# Nanobody replacements at a helical surface of a MafI family immunity protein

The target is a MafI family immunity protein. Its site spans helices and adjoining loops, where a hydrophobic patch lies beside hydroxyl-bearing and acidic side chains.

Target sequence: MYISEVKAELLRLLADSPIASPDVIELVREFVHVGEEGLAFDTLCSSIHEDDLPISRSFYERLVAIAPEVGMEESLDGLEELVREH

Starting nanobody (VHH): QVQLVESGGGLVQPGGSLRLSCAASGFTVSDKNMYWVRQAPGKGPEWLSHMSAKRGRTKYTDSVKGRFTISRDNAKNTLYLQMNSLKPDDTAVYYCVALGSGSSGALYWGQGTQVTVSS

Structure prediction before any mutation:
Amino acid sequence: MYISEVKAELLRLLADSPIASPDVIELVREFVHVGEEGLAFDTLCSSIHEDDLPISRSFYERLVAIAPEVGMEESLDGLEELVREH
Amino acid sequence: QVQLVESGGGLVQPGGSLRLSCAASGFTVSDKNMYWVRQAPGKGPEWLSHMSAKRGRTKYTDSVKGRFTISRDNAKNTLYLQMNSLKPDDTAVYYCVALGSGSSGALYWGQGTQVTVSS
Repeated sequence: MYISEVKAELLRLLADSPIASPDVIELVREFVHVGEEGLAFDTLCSSIHEDDLPISRSFYERLVAIAPEVGMEESLDGLEELVREH
Repeated sequence: QVQLVESGGGLVQPGGSLRLSCAASGFTVSDKNMYWVRQAPGKGPEWLSHMSAKRGRTKYTDSVKGRFTISRDNAKNTLYLQMNSLKPDDTAVYYCVALGSGSSGALYWGQGTQVTVSS
């Protein structure tokens, strides 16, 4: 996956996420902008996890798919427990 | 009231080590995402490391990976940055930053502590 595709998918994941905090949103965007995709992904995942925000199965699968591209598979720990079915 | 107070900065020779402390008050240090950020003269802020709230997961930028270690002591309500193998390029003001949780989360910054790496 090209880096431009990684950046774009991170921004889409952020937009599709249950995160509502403007400061979290702007911080993740800044991390993507400055080429810190790993920090972006870790911040995104940790914000979802620490606030117990529910996510869909399809959203979780997108996180799983991008985690190796940013070298942050560990950021997924605990997130599968937050998956909710409709 | 959230407050963050950094300490432990100073002058050190290249190859030296320092440990920065960030004393938190007004919140429990394990309840917020915590970061170390530095700002060198004439440059924008560089976000160096992240520690997630309750689980304490850590992430580092490539420029400091293997040299710097973020940690916390919940009994002292304090975040740390252990800095080893310091280089002149590490000269900066170092800040700890807390990111609140939930939809009303906000960023809180400390006052900063100066680190100078020079012969």

All structures and outcomes here are computed, not measured. Numbering is sequential along each chain, without an antibody scheme, and residues belong to the binder unless marked as the target's.

Initially, CDR1 Tyr35 and framework Trp47 cover target Leu27 and Phe31. CDR2 faces target Asp42, Glu50 and Asp77, while the CDR3 backbone hydrogen-bonds to target Ser21, Asp23 and Asp51. Each design modifies the current lead, the best so far.

## 1. His50Lys

His50Lys in CDR2 comes out behind the starting design in the prediction and is dropped. Histidine hydrogen-bonds to target Asp42, whereas lysine forms a salt bridge there and bonds to target Thr43 and Ser46. Packing lost elsewhere, against target His49 and Gly38, may offset these gains.

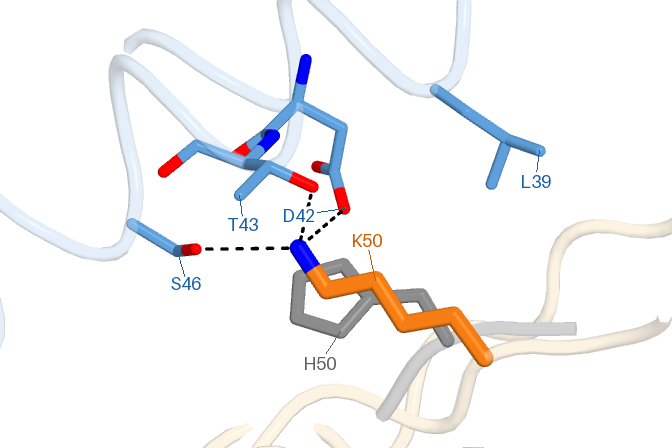
His50Lys, with the old side chain gray, the new one orange, and target Leu39, Asp42, Thr43 and Ser46 blue. Only one of the repeated predictions is pictured each time, with dashes for its possible hydrogen bonds; the discussion ignores those that don't recur across predictions.

## 2. Ala53Gly

Ala53Gly in CDR2 is predicted to be helpful and enters the current lead. Packing against target Glu50 gives way to a backbone hydrogen bond, and Lys54 gains contact with target His49. Glycine's flexibility may let the loop settle more comfortably.

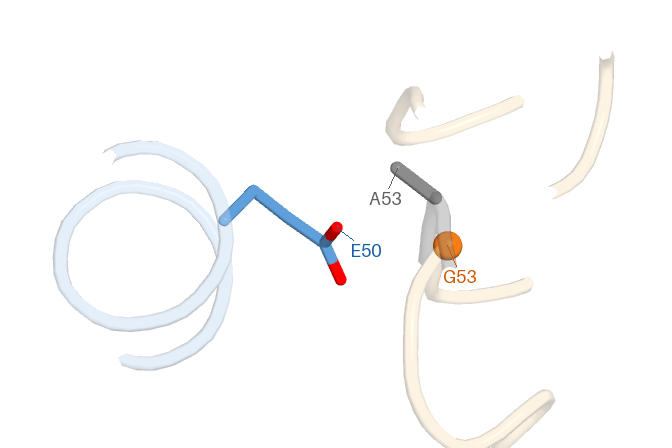
Ala53Gly beside target Glu50.

## 3. Ser101Thr

For Ser101Thr in CDR3, the predicted effect is negative, so serine stays. Serine only grazes target Asp51, while threonine rests against it. An extra methyl group may be a poor partner for a carboxylate.

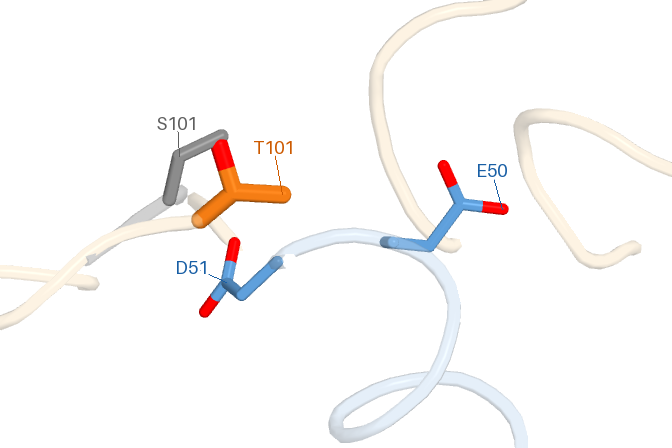
Ser101Thr with target Glu50 and Asp51.

## 4. Asn33Phe

Asn33Phe in CDR1 is predicted to be very damaging and is discarded. The ring presses against target Ser46, Ser47 and Glu50, which asparagine only skims in the current lead. Despite new bonds elsewhere, Gly53 and Lys54 lose hydrogen bonds to target Glu50 and His49, suggesting that the ring displaces CDR2.

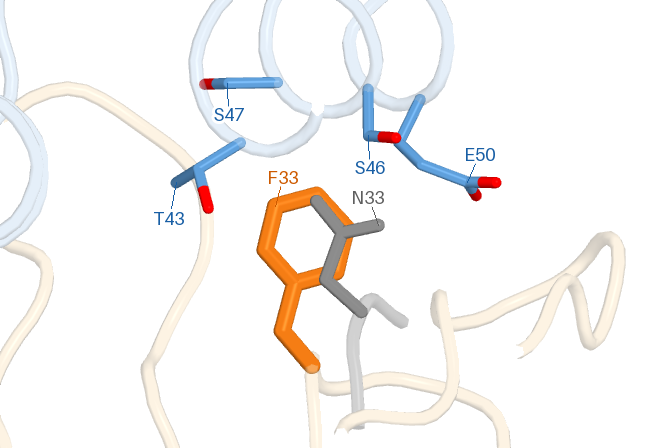
Asn33Phe among target Thr43, Ser46, Ser47 and Glu50.

## 5. Asn33Gln + Gly102Ser

Asn33Gln + Gly102Ser comes out ahead in the prediction, and both replacements are carried forward. The longer glutamine packs against target Ser46 and hydrogen-bonds to target Ser47.

In CDR3, Gly102 offers just a backbone bond to target Asp51. Serine keeps it, bonds to that carboxylate through its hydroxyl, contacts target Ile19, and bonds to the backbone of target Ala20, Ser21 and Ser47. This network plausibly anchors the loop, although neither replacement is tested alone.

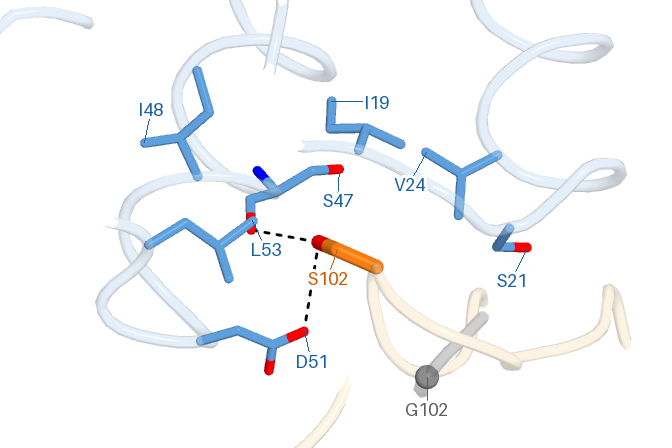
Gly102Ser, with the old binder laid onto the new pose, near target Ile19, Ser21, Ser47 and Asp51.

## 6. Ala106Gly

Ala106Gly in CDR3 is predicted to be harmless but brings no advantage, so alanine remains. Both residues merely brush target Asp23, and Ser102 gains packing against target Asp51. The methyl group appears to contribute little.

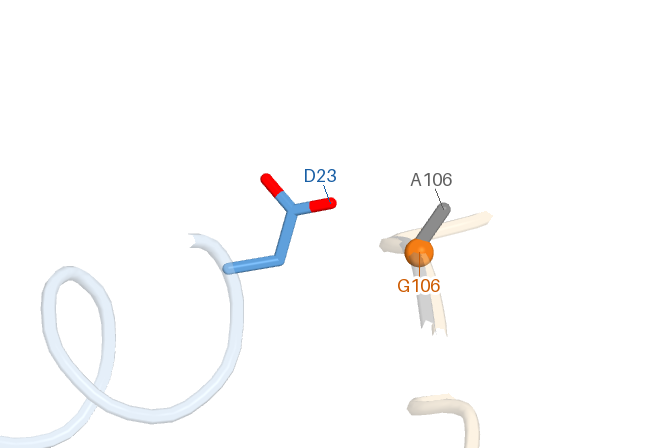
Ala106Gly next to target Asp23.

## 7. Gln33Phe + Lys59Arg

Gln33Phe + Lys59Arg is predicted to impair binding severely, and neither is kept. Phenylalanine contacts target Asp42 and Ser46 but forfeits the bond to target Ser47. In CDR2, arginine retains lysine's contact with target Leu39 but not target Met72, and Gly53 and Arg55 lose hydrogen bonds. The earlier result with phenylalanine makes it the likelier cause.

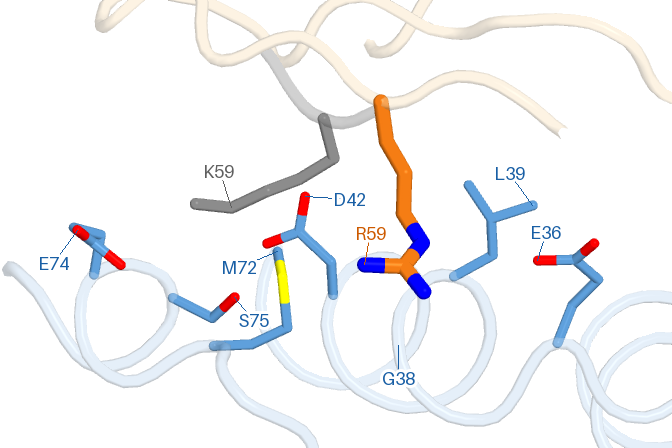
Lys59Arg near target Glu36, Leu39, Met72 and Glu74.

## 8. Gln33Leu + Ser103Pro

Gln33Leu + Ser103Pro falls far behind in the prediction and is set aside. Leucine lies against target Thr43 and Ser46 but has no amide to bond with target Ser47. Proline, which lacks a backbone NH, loses the main-chain bond between CDR3 position 103 and target Ser21. Either loss could matter.

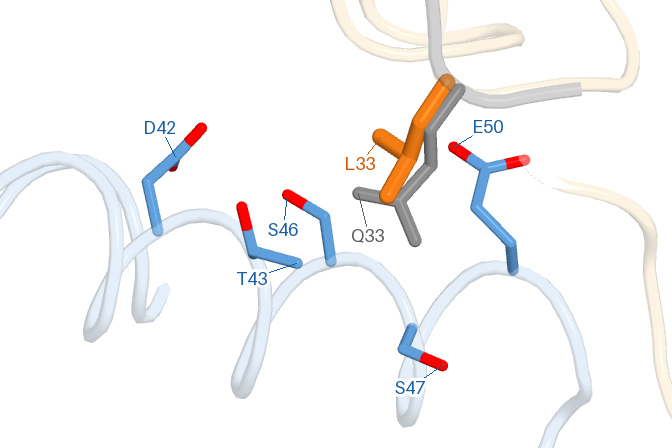
Gln33Leu facing target Thr43, Ser46 and Ser47.

## 9. Lys54Asn + Arg57Tyr + Gly105Ser

The predicted effect of Lys54Asn + Arg57Tyr + Gly105Ser is strongly negative, and the current lead stands. Neutralizing the two CDR2 residues removes salt bridges to target Asp52 and Asp77. Position 105 trades its backbone bond to target Ser21 for contact with target Pro22, and Ser102 loses part of its network. Both lost charge pairing and a disturbed CDR3 may contribute.

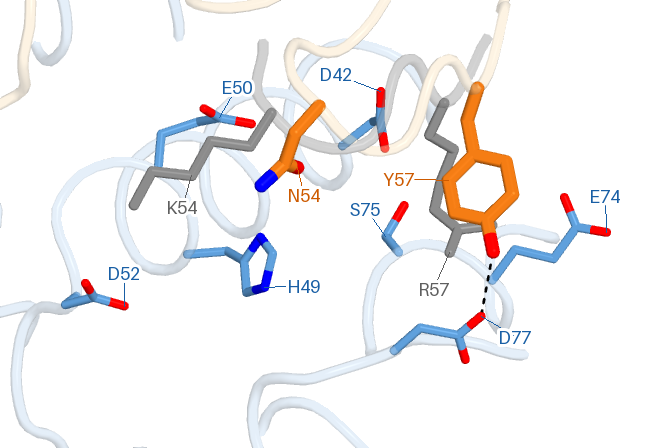
Arg57Tyr + Lys54Asn with target Glu50, Asp52, Glu74 and Asp77.

## 10. Gln33Ile + Gly53Arg + Gly100Glu

Gln33Ile + Gly53Arg + Gly100Glu is predicted to be very harmful and is rejected. In the current lead, Gln33 and Gly53 bond to target Ser47 and Glu50, and Gly100 skims target Val24. The new residues cannot be placed reliably, so contacts cannot explain the result.

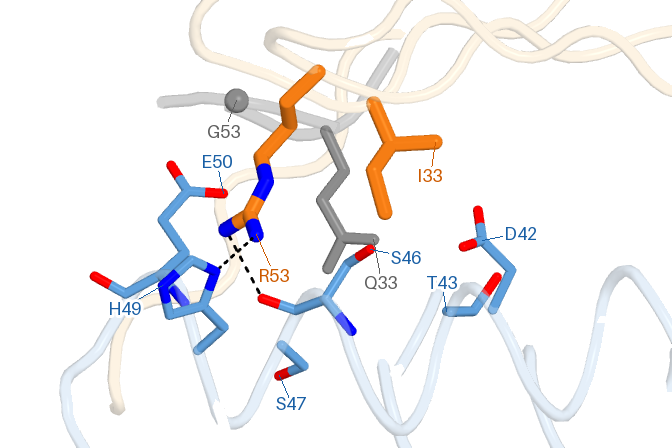
Gln33Ile + Gly53Arg drawn with target Ser46, Ser47, His49 and Glu50.

## 11. Gln33Phe

Gln33Phe alone comes out far behind in the prediction, so glutamine stays. The ring covers target Ser46, Ser47 and Glu50 without glutamine's hydrogen bond, and CDR3 Leu99 loses packing against target Leu27. Covering polar groups without offering them a partner is probably costly.

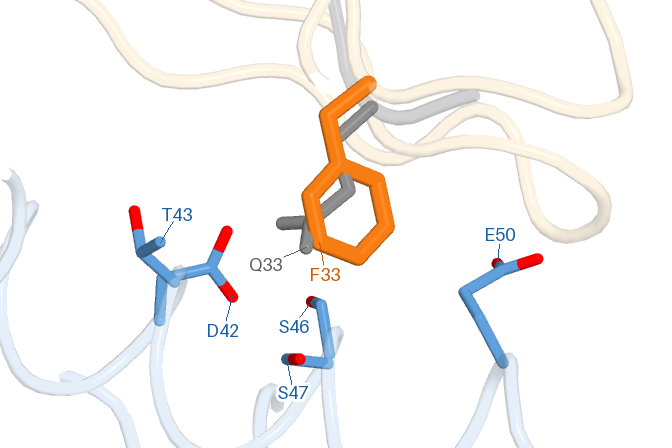
Gln33Phe beside target Ser46, Ser47 and Glu50.

## 12. Ser101Thr + Leu107Glu

Ser101Thr + Leu107Glu is predicted to be damaging and is not retained. Position 101 keeps its marginal contacts, and position 107 its backbone bond to target Asp23. However, Ser102 and Ser103 lose bonds to target Ser47 and Ser21. Threonine is already unfavorable alone, and glutamate may add repulsion from target Asp23.

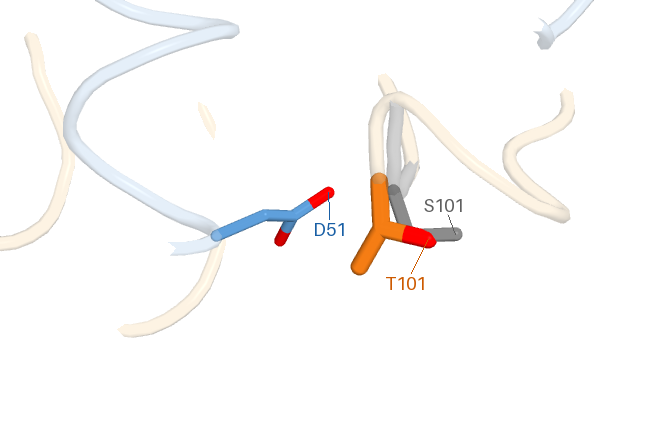
Ser101Thr near target Asp51.

## 13. His50Lys

His50Lys is now predicted to improve binding and joins the current lead. Lysine replaces histidine's hydrogen bond to target Asp42 with a salt bridge, bonds to target Ser46, and lies along target Leu39 and Thr43. Unlike in design 1, no contacts are lost elsewhere. The intervening replacements at 33, 53 and 102 apparently create a setting that accommodates lysine.

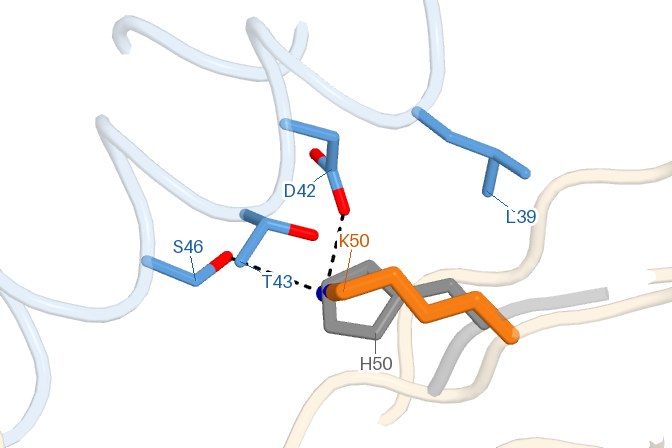
His50Lys among target Leu39, Asp42, Thr43 and Ser46.

## 14. Gln33Phe

With Lys50 present, Gln33Phe is still predicted to be very harmful and is dropped. Ring packing again replaces the bond to target Ser47. Lys50 loses contact with target Leu39 and Thr43, and Gly53 its bond to target Glu50, suggesting that the disturbance spreads into CDR2.

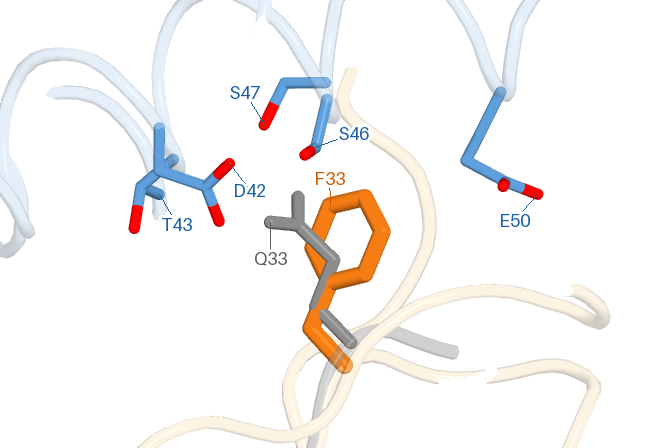
Gln33Phe with target Asp42, Thr43, Ser46, Ser47 and Glu50.

## 15. Gln33Phe + Gly100Asp

Gln33Phe + Gly100Asp has a large negative predicted effect, and neither is adopted. Aspartate, like glycine, makes only glancing contact near target Val24. The bond to target Ser47 disappears again, as do Gly53's bond to target Glu50 and Lys54's salt bridge to target Asp52. Phenylalanine alone could account for the outcome.

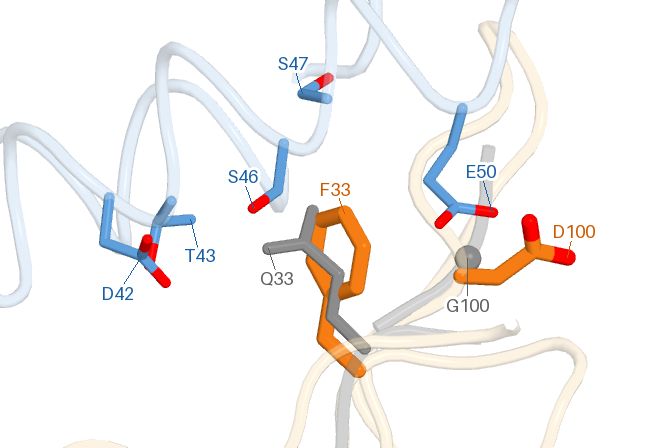
Gln33Phe + Gly100Asp, with target Ser46, Ser47 and Glu50.

## 16. Gln33Phe + Ser101Thr + Ala106Gly

Gln33Phe + Ser101Thr + Ala106Gly ends far behind in the prediction and is discarded. Two marginal positions gain hydrogen bonds, Thr101 to target Asp51 and the Gly106 backbone to target Asp23. These seem insufficient to offset the ring, as the bond from position 33 to target Ser47 and several CDR2 contacts are lost.

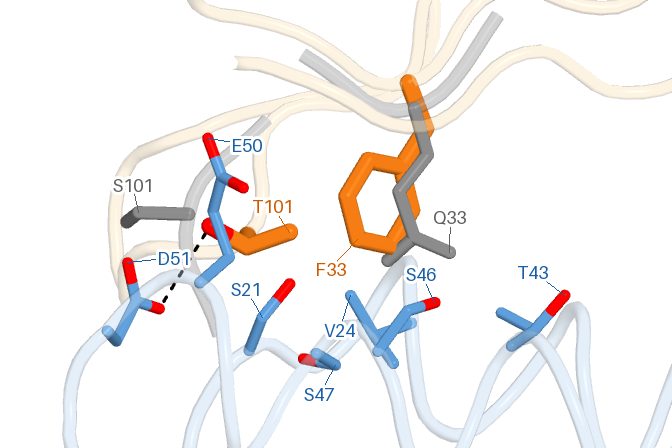
Gln33Phe + Ser101Thr near target Val24, Ser47, Glu50 and Asp51.

## 17. Leu99Phe + Ser103His + Ser104Pro

Leu99Phe + Ser103His + Ser104Pro is predicted to impair binding greatly, leaving the current lead unchanged. Phenylalanine keeps leucine's contact with target Val24 but not target Leu27. Histidine loses the backbone bond to target Ser21, and position 104 stays peripheral. Ser102 also loses its bonds to target Ala20 and Ser21, which suggests a reshaped CDR3.

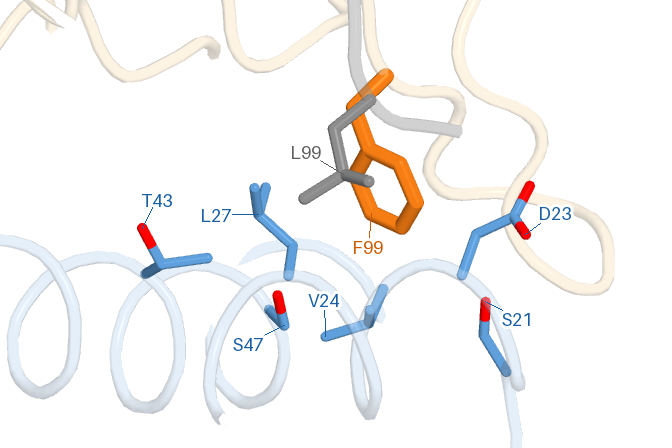
Leu99Phe beside target Asp23, Val24 and Leu27.

## 18. Tyr35Gly + Gly53Ala + Ser101Asn

Tyr35Gly + Gly53Ala + Ser101Asn is predicted to be harmful and is not kept. Removing tyrosine sacrifices packing against target Leu27 and Phe31 and a hydrogen bond to target Thr43, while Lys50 loses its bond to target Ser46. Ala53 retains the backbone bond to target Glu50 and Asn101 remains marginal, so the missing ring is the likeliest cause, though it is not isolated.

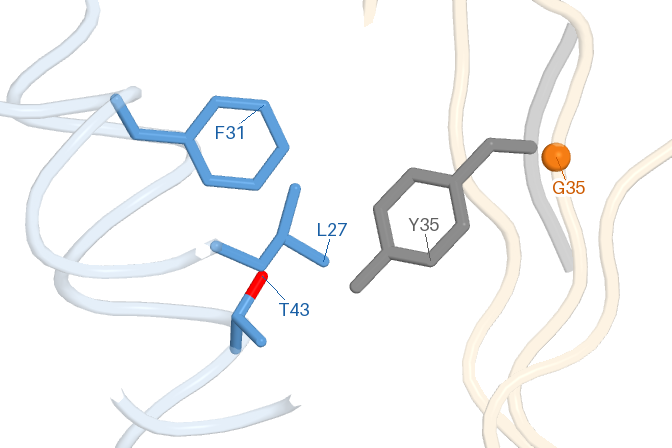
Tyr35Gly facing target Leu27, Phe31 and Thr43.

## 19. Arg55Gly + Lys59Arg + Ala106Val

Arg55Gly + Lys59Arg + Ala106Val is predicted to be advantageous, and all three are kept. Gly55 gives up contacts with target His49 and Asp77, while Lys54 takes up packing against the former. Arg59 preserves contact with target Leu39 and Met72. Valine rests against target Asp23, which alanine only brushes, and Leu107 regains a backbone bond there. A more flexible CDR2 or a snugger CDR3 could explain the gain, but their shares cannot be separated.

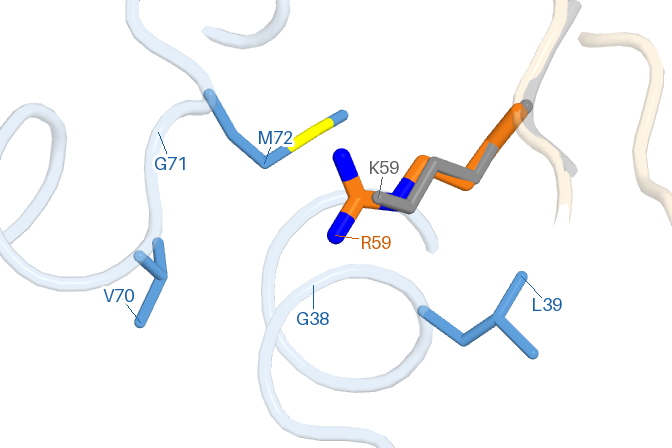
Lys59Arg with target Gly38, Leu39, Val70, Gly71 and Met72.

## The final design and the target's preferences

Design 19 is the best overall and comes out far ahead of the start in the prediction, with a confidently modelled interface. It carries Asn33Gln + His50Lys + Ala53Gly + Arg55Gly + Lys59Arg + Gly102Ser + Ala106Val.

Final sequence: QVQLVESGGGLVQPGGSLRLSCAASGFTVSDKQMYWVRQAPGKGPEWLSKMSGKGGRTRYTDSVKGRFTISRDNAKNTLYLQMNSLKPDDTAVYYCVALGSSSSGVLYWGQGTQVTVSS

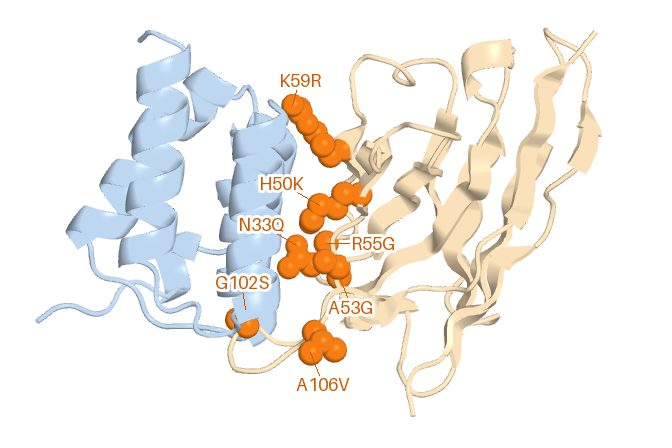
The final complex, with the target pale blue, the binder pale orange, and side chains that differ from the start as orange spheres.

The predictions favor hydrophobic side chains where the target is hydrophobic: Tyr35 and Trp47 over target Leu27 and Phe31, and Leu99 against target Val24 and Leu27. Around target Ser47 and Asp51, they favor hydrogen bonding, with glutamine at 33 paired with a small hydroxyl side chain at 102.

In CDR2, they favor glycine at 53 and positive charges facing the acids. In the final model, Lys50 and Arg57 pair with target Asp42, and Lys54 with target Asp52, although the benefit of Lys50 depends on the surrounding residues.

The clearest thing to avoid is phenylalanine at 33, and threonine at 101 is also disfavored. On evidence from combined replacements only, the predictions also discourage aliphatic residues at 33, neutralizing 54 and 57, removing Tyr35, and placing prolines where the CDR3 backbone meets target Ala20 and Ser21.